Client: Which surface does this nanobody cover on its target, a bacterial CENP-V/GFA domain-containing protein?

The target sequence: MRTGKIIDIHCRCGYKLFRYFKAGKGRLLKCLISRLTDDFVGLTGAETFSRPMCPQCGKELGIIMMIHGEPALKLNQGTIESIRL

The starting nanobody: EVQLVESGGGLVQPGGSLTLSCAASGFTGNVLYMAWYRQAPGKKRELVAGITSEGEVVYMDSVKGRFTISRDNAKNSVYLQMNSLRAEDTAVYYCARKEFSGGRIPRVLVSWGQGTLVTVSS

Consultant: It covers the target's N-terminal segment, neighbouring strands, a short helix and nearby loops. Structures and binding effects here are computed predictions, with no experimental measurements behind them. Numbering runs sequentially along each chain, without an antibody scheme.

Client: Call the best design so far the parent. If I introduce p.Leu32Phe into the binder, does predicted binding go down?

Consultant: Yes, it is predicted to drop sharply. Leu32 in CDR1 rests against target Ser34 and Glu70. With phenylalanine, no reliable binding arrangement emerges, perhaps because the rigid ring fits poorly there.

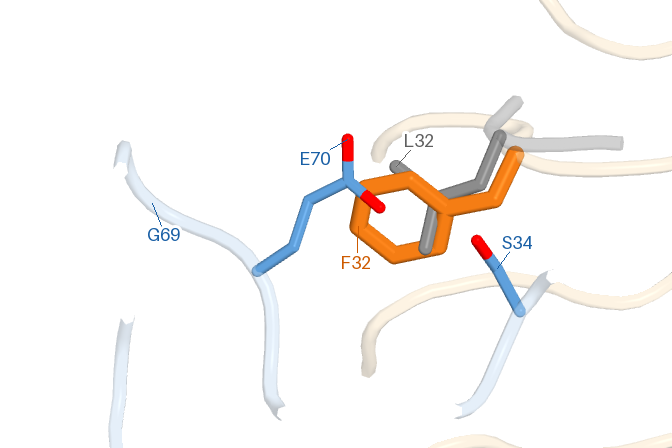
The p.Leu32Phe swap, with the old side chain gray, the new one orange and target Ser34, Gly69 and Glu70 blue. Throughout, dashed lines are the polar contacts of just the one model drawn; the text counts only contacts that most of the models share.

Client: Does p.Val57Pro sacrifice modelled binding strength?

Consultant: Yes, modelled strength is sacrificed. Val57 in CDR2 touches target Met1 and Thr3 and makes backbone hydrogen bonds with target Arg2 and Gly4. The variant cannot be placed confidently; proline lacks an amide hydrogen and probably disrupts that pairing.

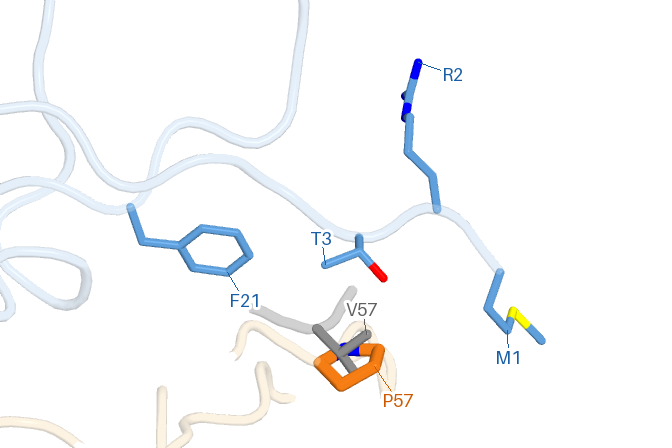
The p.Val57Pro swap beside target Met1, Arg2, Thr3 and Phe21.

Client: Is p.Arg107Gly expected to bind more poorly than the parent, as my colleague thinks?

Consultant: Yes, far more poorly in the predictions. Arg107 in CDR3 lies against target Gly45 and forms a salt bridge with target Glu47. Glycine removes that side chain and may loosen the loop, and docking becomes uncertain.

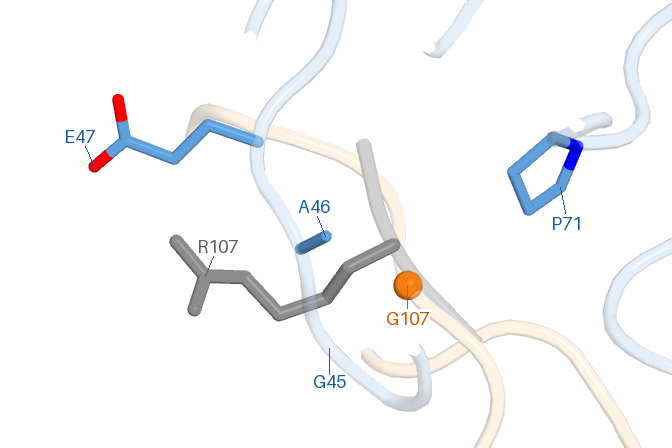
The p.Arg107Gly swap beside target Gly45 and Glu47.

Client: Is p.Val58Ala a stronger predicted binder than the parent?

Consultant: No, it is predicted to be equivalent. Alanine keeps target Ile6 and Phe21 and trades Lys5 for Gly4. Binder Met60 gains contact with target Ile6, while binder Val108 loses its backbone bond to target Gly45, so the changes may cancel. Valine stays.

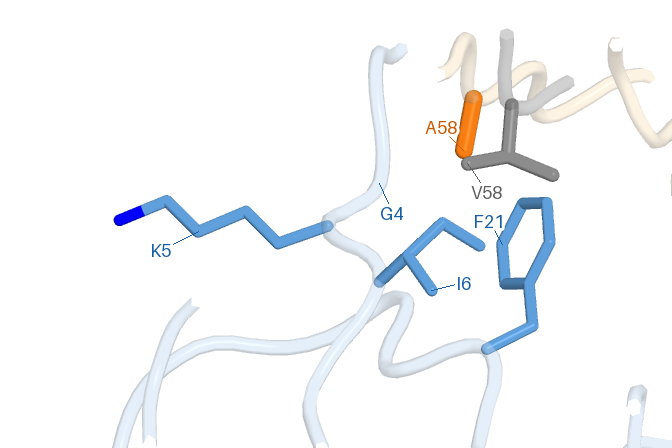
The p.Val58Ala swap beside target Gly4, Lys5, Ile6 and Phe21.

Client: If p.Arg107His were made, would computed binding suffer?

Consultant: Yes, computed binding would suffer, and no dependable complex emerges. Histidine is shorter than arginine and mostly neutral, so, like glycine, it probably cannot replace the reach and charge near target Glu47.

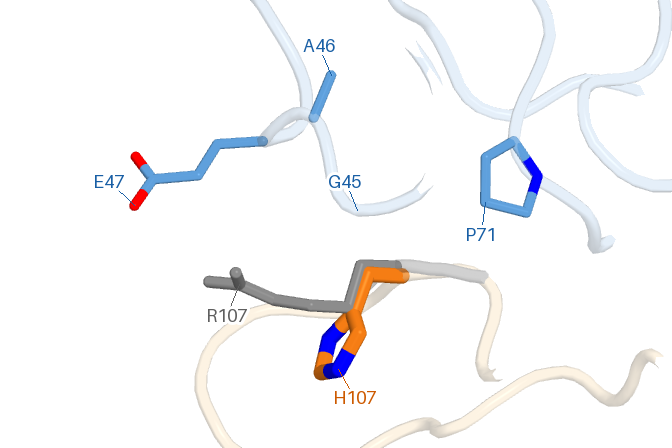
The p.Arg107His swap beside target Gly45 and Glu47.

Client: Predict the consequence of p.Leu32His for target engagement.

Consultant: Much weaker engagement is expected. The binder's placement is uncertain, so I can only infer that a polar ring also replaces leucine poorly against target Ser34 and Glu70.

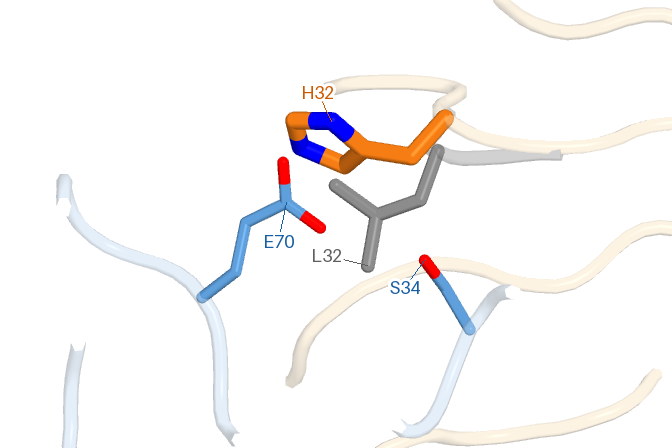
The p.Leu32His swap beside target Ser34 and Glu70.

Client: So if I introduce p.Ile105Val, does predicted binding go down?

Consultant: No, it is predicted to hold steady. Both side chains touch target Glu47 from CDR3, suggesting that isoleucine's extra carbon adds little. The parent is unchanged.

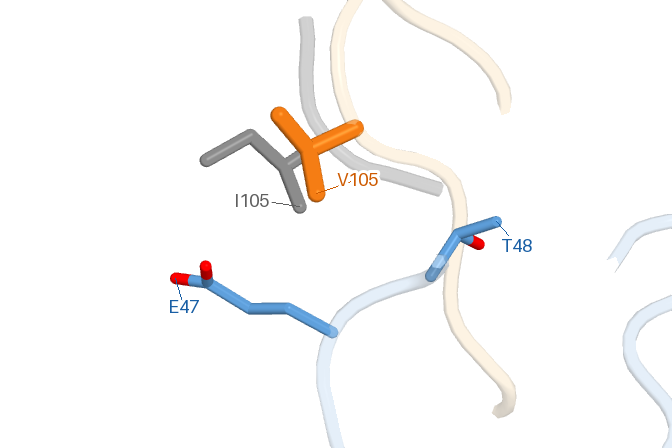
The p.Ile105Val swap beside target Glu47 and Thr48.

Client: Does p.Thr52Glu sacrifice modelled strength?

Consultant: Yes, modelled strength falls greatly. Thr52 in CDR2 sits against target Phe21 and Arg35, and the variant finds no convincing fit. Despite the nearby arginine, a longer, charged side chain may be hard to accommodate against the aromatic ring.

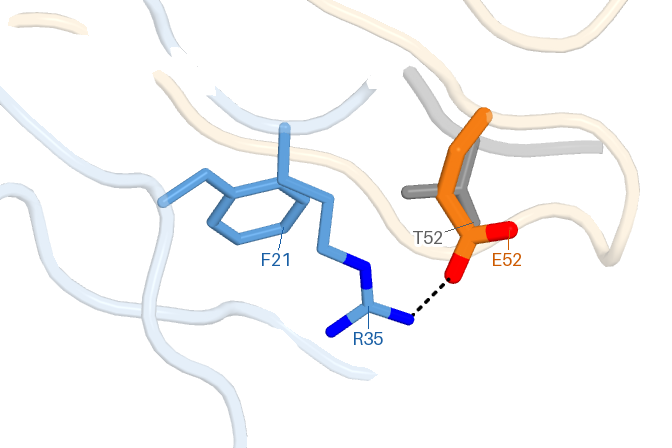
The p.Thr52Glu swap beside target Phe21 and Arg35.

Client: My colleague expects p.Glu56Asp to bind more poorly. Do the predictions agree?

Consultant: No, it is predicted to bind more strongly, and becomes the parent. Aspartate in CDR2 keeps the contacts with target Arg2 and Ala23, including the Arg2 salt bridge. It loses the bridge to target Arg35 but adds a hydrogen bond to Arg2's backbone. The shorter acid seems better matched to the target's N-terminus.

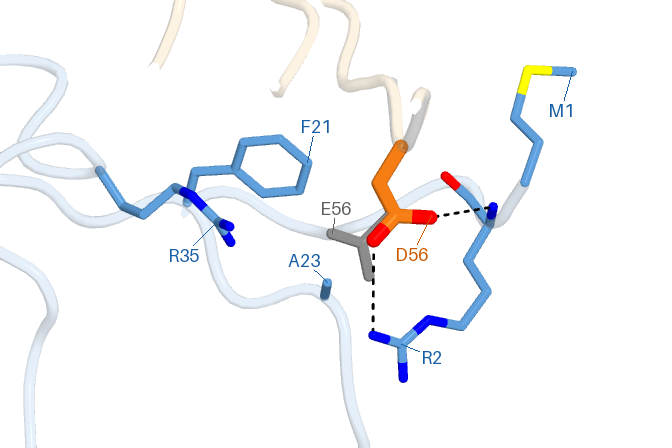
The p.Glu56Asp swap beside target Arg2, Ala23 and Arg35.

Client: Is p.Tyr33Trp a stronger predicted binder than this parent?

Consultant: No, it is predicted to be weaker. Tryptophan in CDR1 keeps target Phe21 and Ser34 and adds Thr37. Other contacts appear too, but binder Val57 loses target Thr3 and binder Val58 loses target Lys5. The larger ring may nudge CDR2 out of place.

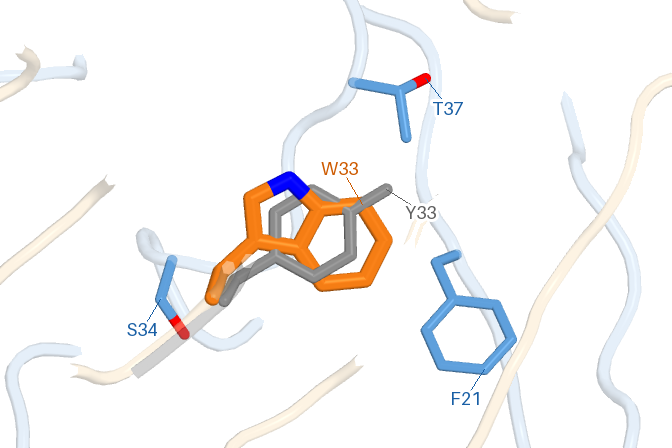
The p.Tyr33Trp swap beside target Phe21, Ser34 and Thr37.

Client: If p.Leu32Tyr were made, would computed binding suffer?

Consultant: Yes, computed binding would suffer badly. As with phenylalanine and histidine, no trustworthy arrangement appears, which suggests that the space by target Ser34 and Glu70 disfavors rings whatever their polarity.

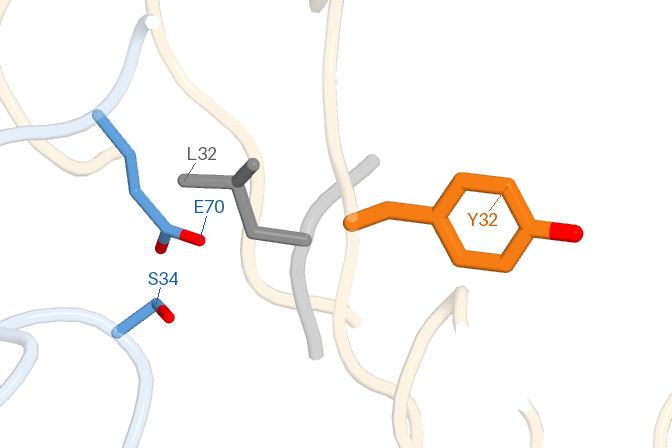
The p.Leu32Tyr swap beside target Ser34 and Glu70.

Client: Predict the consequence of p.Tyr33Met for engagement.

Consultant: Stronger engagement is expected, so the parent now carries p.Glu56Asp + p.Tyr33Met. Methionine keeps tyrosine's contact with target Phe21 and gives up Ser34. Contacts alone don't explain the gain, though a slim, flexible side chain may settle against Phe21 better than tyrosine or tryptophan.

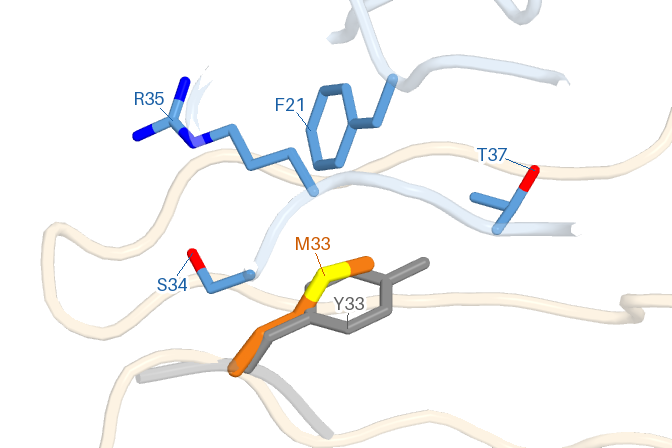
The p.Tyr33Met swap beside target Phe21 and Ser34.

Client: If I introduce p.Thr52Phe, does predicted binding go down?

Consultant: Yes, predicted binding drops. In this parent, threonine touches only target Phe21; phenylalanine also reaches Arg35. Despite gains elsewhere, binder Met33 loses target Phe21, binder Leu47 loses target Ile6, and binder Val57 loses its backbone bond to target Arg2. Together with the glutamate result, this suggests limited room.

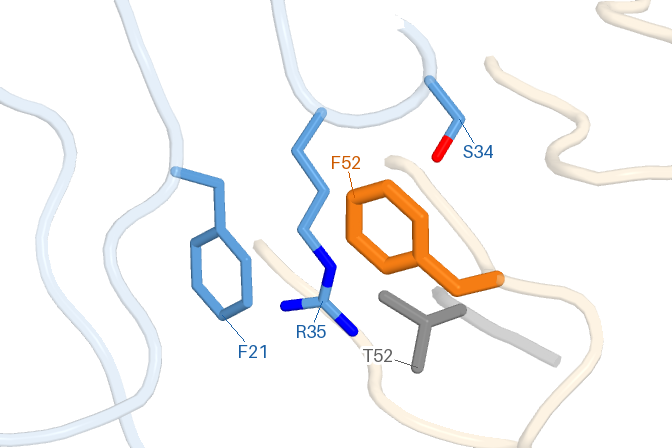
The p.Thr52Phe swap beside target Phe21, Ser34 and Arg35.

Client: Does p.Phe100Tyr sacrifice modelled strength?

Consultant: No, modelled strength is preserved. Either ring in CDR3 lies against target Met66 and Pro71, and binder Pro106 gains contact with that methionine. The hydroxyl seems merely tolerated, and phenylalanine stays.

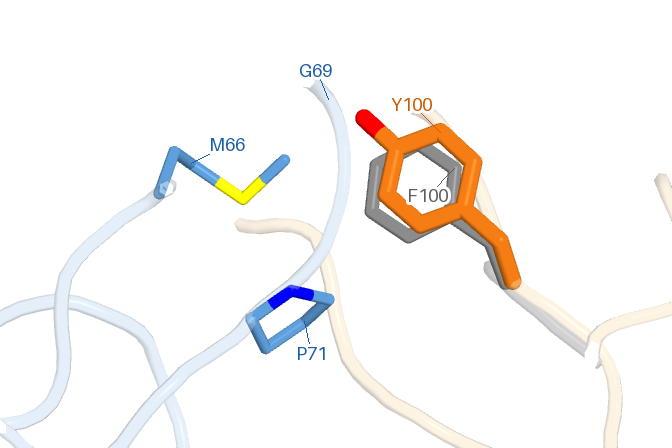
The p.Phe100Tyr swap beside target Met66, Gly69 and Pro71.

Client: Is my colleague right to expect poorer binding from p.Asn30Arg?

Consultant: No, predicted binding is stronger, and the swap joins the parent. Asparagine in CDR1 has no lasting target contact, whereas arginine hydrogen-bonds to the backbone of target Gly69. Binder Val108 also gains target Ser34. These gains apparently outweigh the loss of backbone hydrogen bonds from binder Pro106 to target Thr48 and binder Val108 to target Gly45.

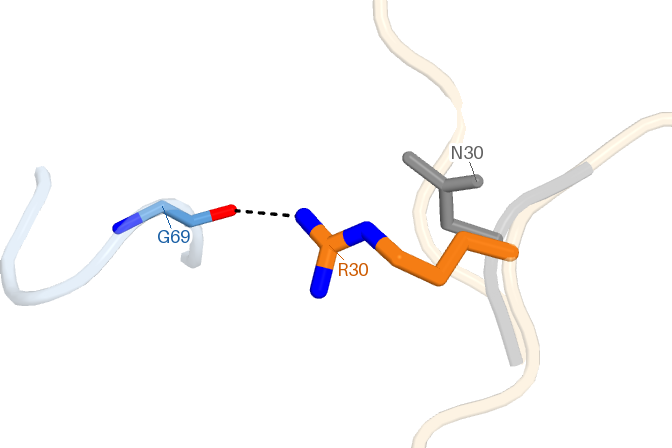
The p.Asn30Arg swap beside target Gly69.

Client: Is p.Pro106Arg a stronger predicted binder than the parent?

Consultant: No, it is predicted to be equivalent, and proline stays. Proline only grazes target Ala46, Thr48, Met66 and Pro71. Arginine skims much the same patch, with Glu47 replacing Met66, so neither side chain seems to contribute much.

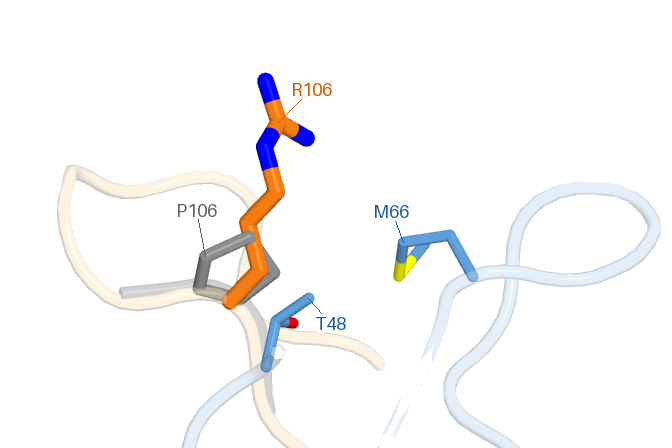
The p.Pro106Arg swap beside target Thr48 and Met66.

Client: If p.Val58Ala were made in this parent, would computed binding suffer?

Consultant: No, computed binding would hold steady. Both residues touch target Gly4, Lys5, Ile6 and Phe21. Binder Val57 loses target Thr3, but new contacts, including binder Met60 with target Ile6 again, may compensate. The swap is not kept.

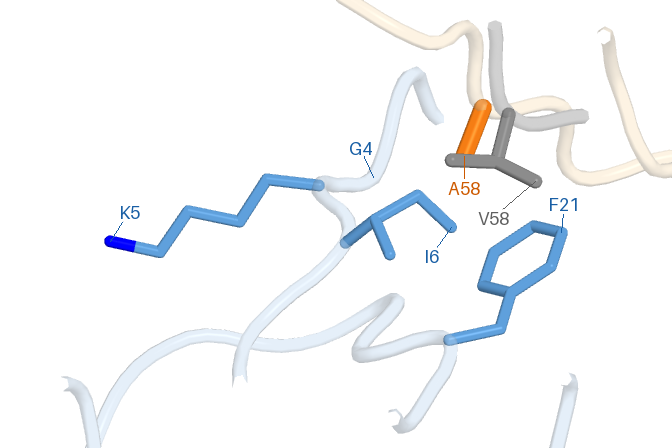
The p.Val58Ala swap beside target Gly4, Lys5, Ile6 and Phe21.

Client: Which design is best overall?

Consultant: The one carrying p.Asn30Arg + p.Tyr33Met + p.Glu56Asp. It is predicted to be far better than the start, with moderate confidence in its interface.

Its sequence: EVQLVESGGGLVQPGGSLTLSCAASGFTGRVLMMAWYRQAPGKKRELVAGITSEGDVVYMDSVKGRFTISRDNAKNSVYLQMNSLRAEDTAVYYCARKEFSGGRIPRVLVSWGQGTLVTVSS

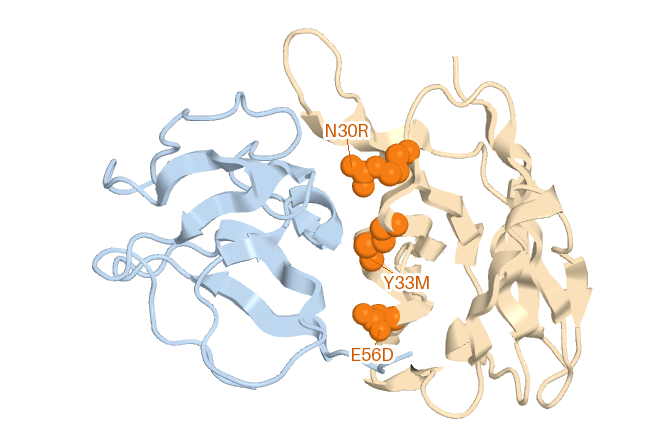
The whole complex, with the target pale blue, the binder pale orange and the side chains of p.Asn30Arg + p.Tyr33Met + p.Glu56Asp as orange spheres.

Client: What does this target want from a binder?

Consultant: In CDR1, the predictions favor a long hydrogen-bond donor at 30 reaching target Gly69, leucine at 32, and flexible, hydrophobic methionine at 33 against target Phe21. In CDR2, they favor compact threonine at 52, a short acid at 56 for target Arg2, and a backbone at 57 free to pair with the target's N-terminal segment. In CDR3, they favor arginine at 107, although its salt bridge to target Glu47 is absent from the final model.

Binder Tyr37, Leu47, Glu54, Lys98 and Val108 also make contacts, but no swap tests them. There is latitude for valine or alanine at 58, phenylalanine or tyrosine at 100, isoleucine or valine at 105, and proline or arginine at 106. The predictions argue against rings at 32, tryptophan at 33, glutamate or phenylalanine at 52, proline at 57, and glycine or histidine at 107.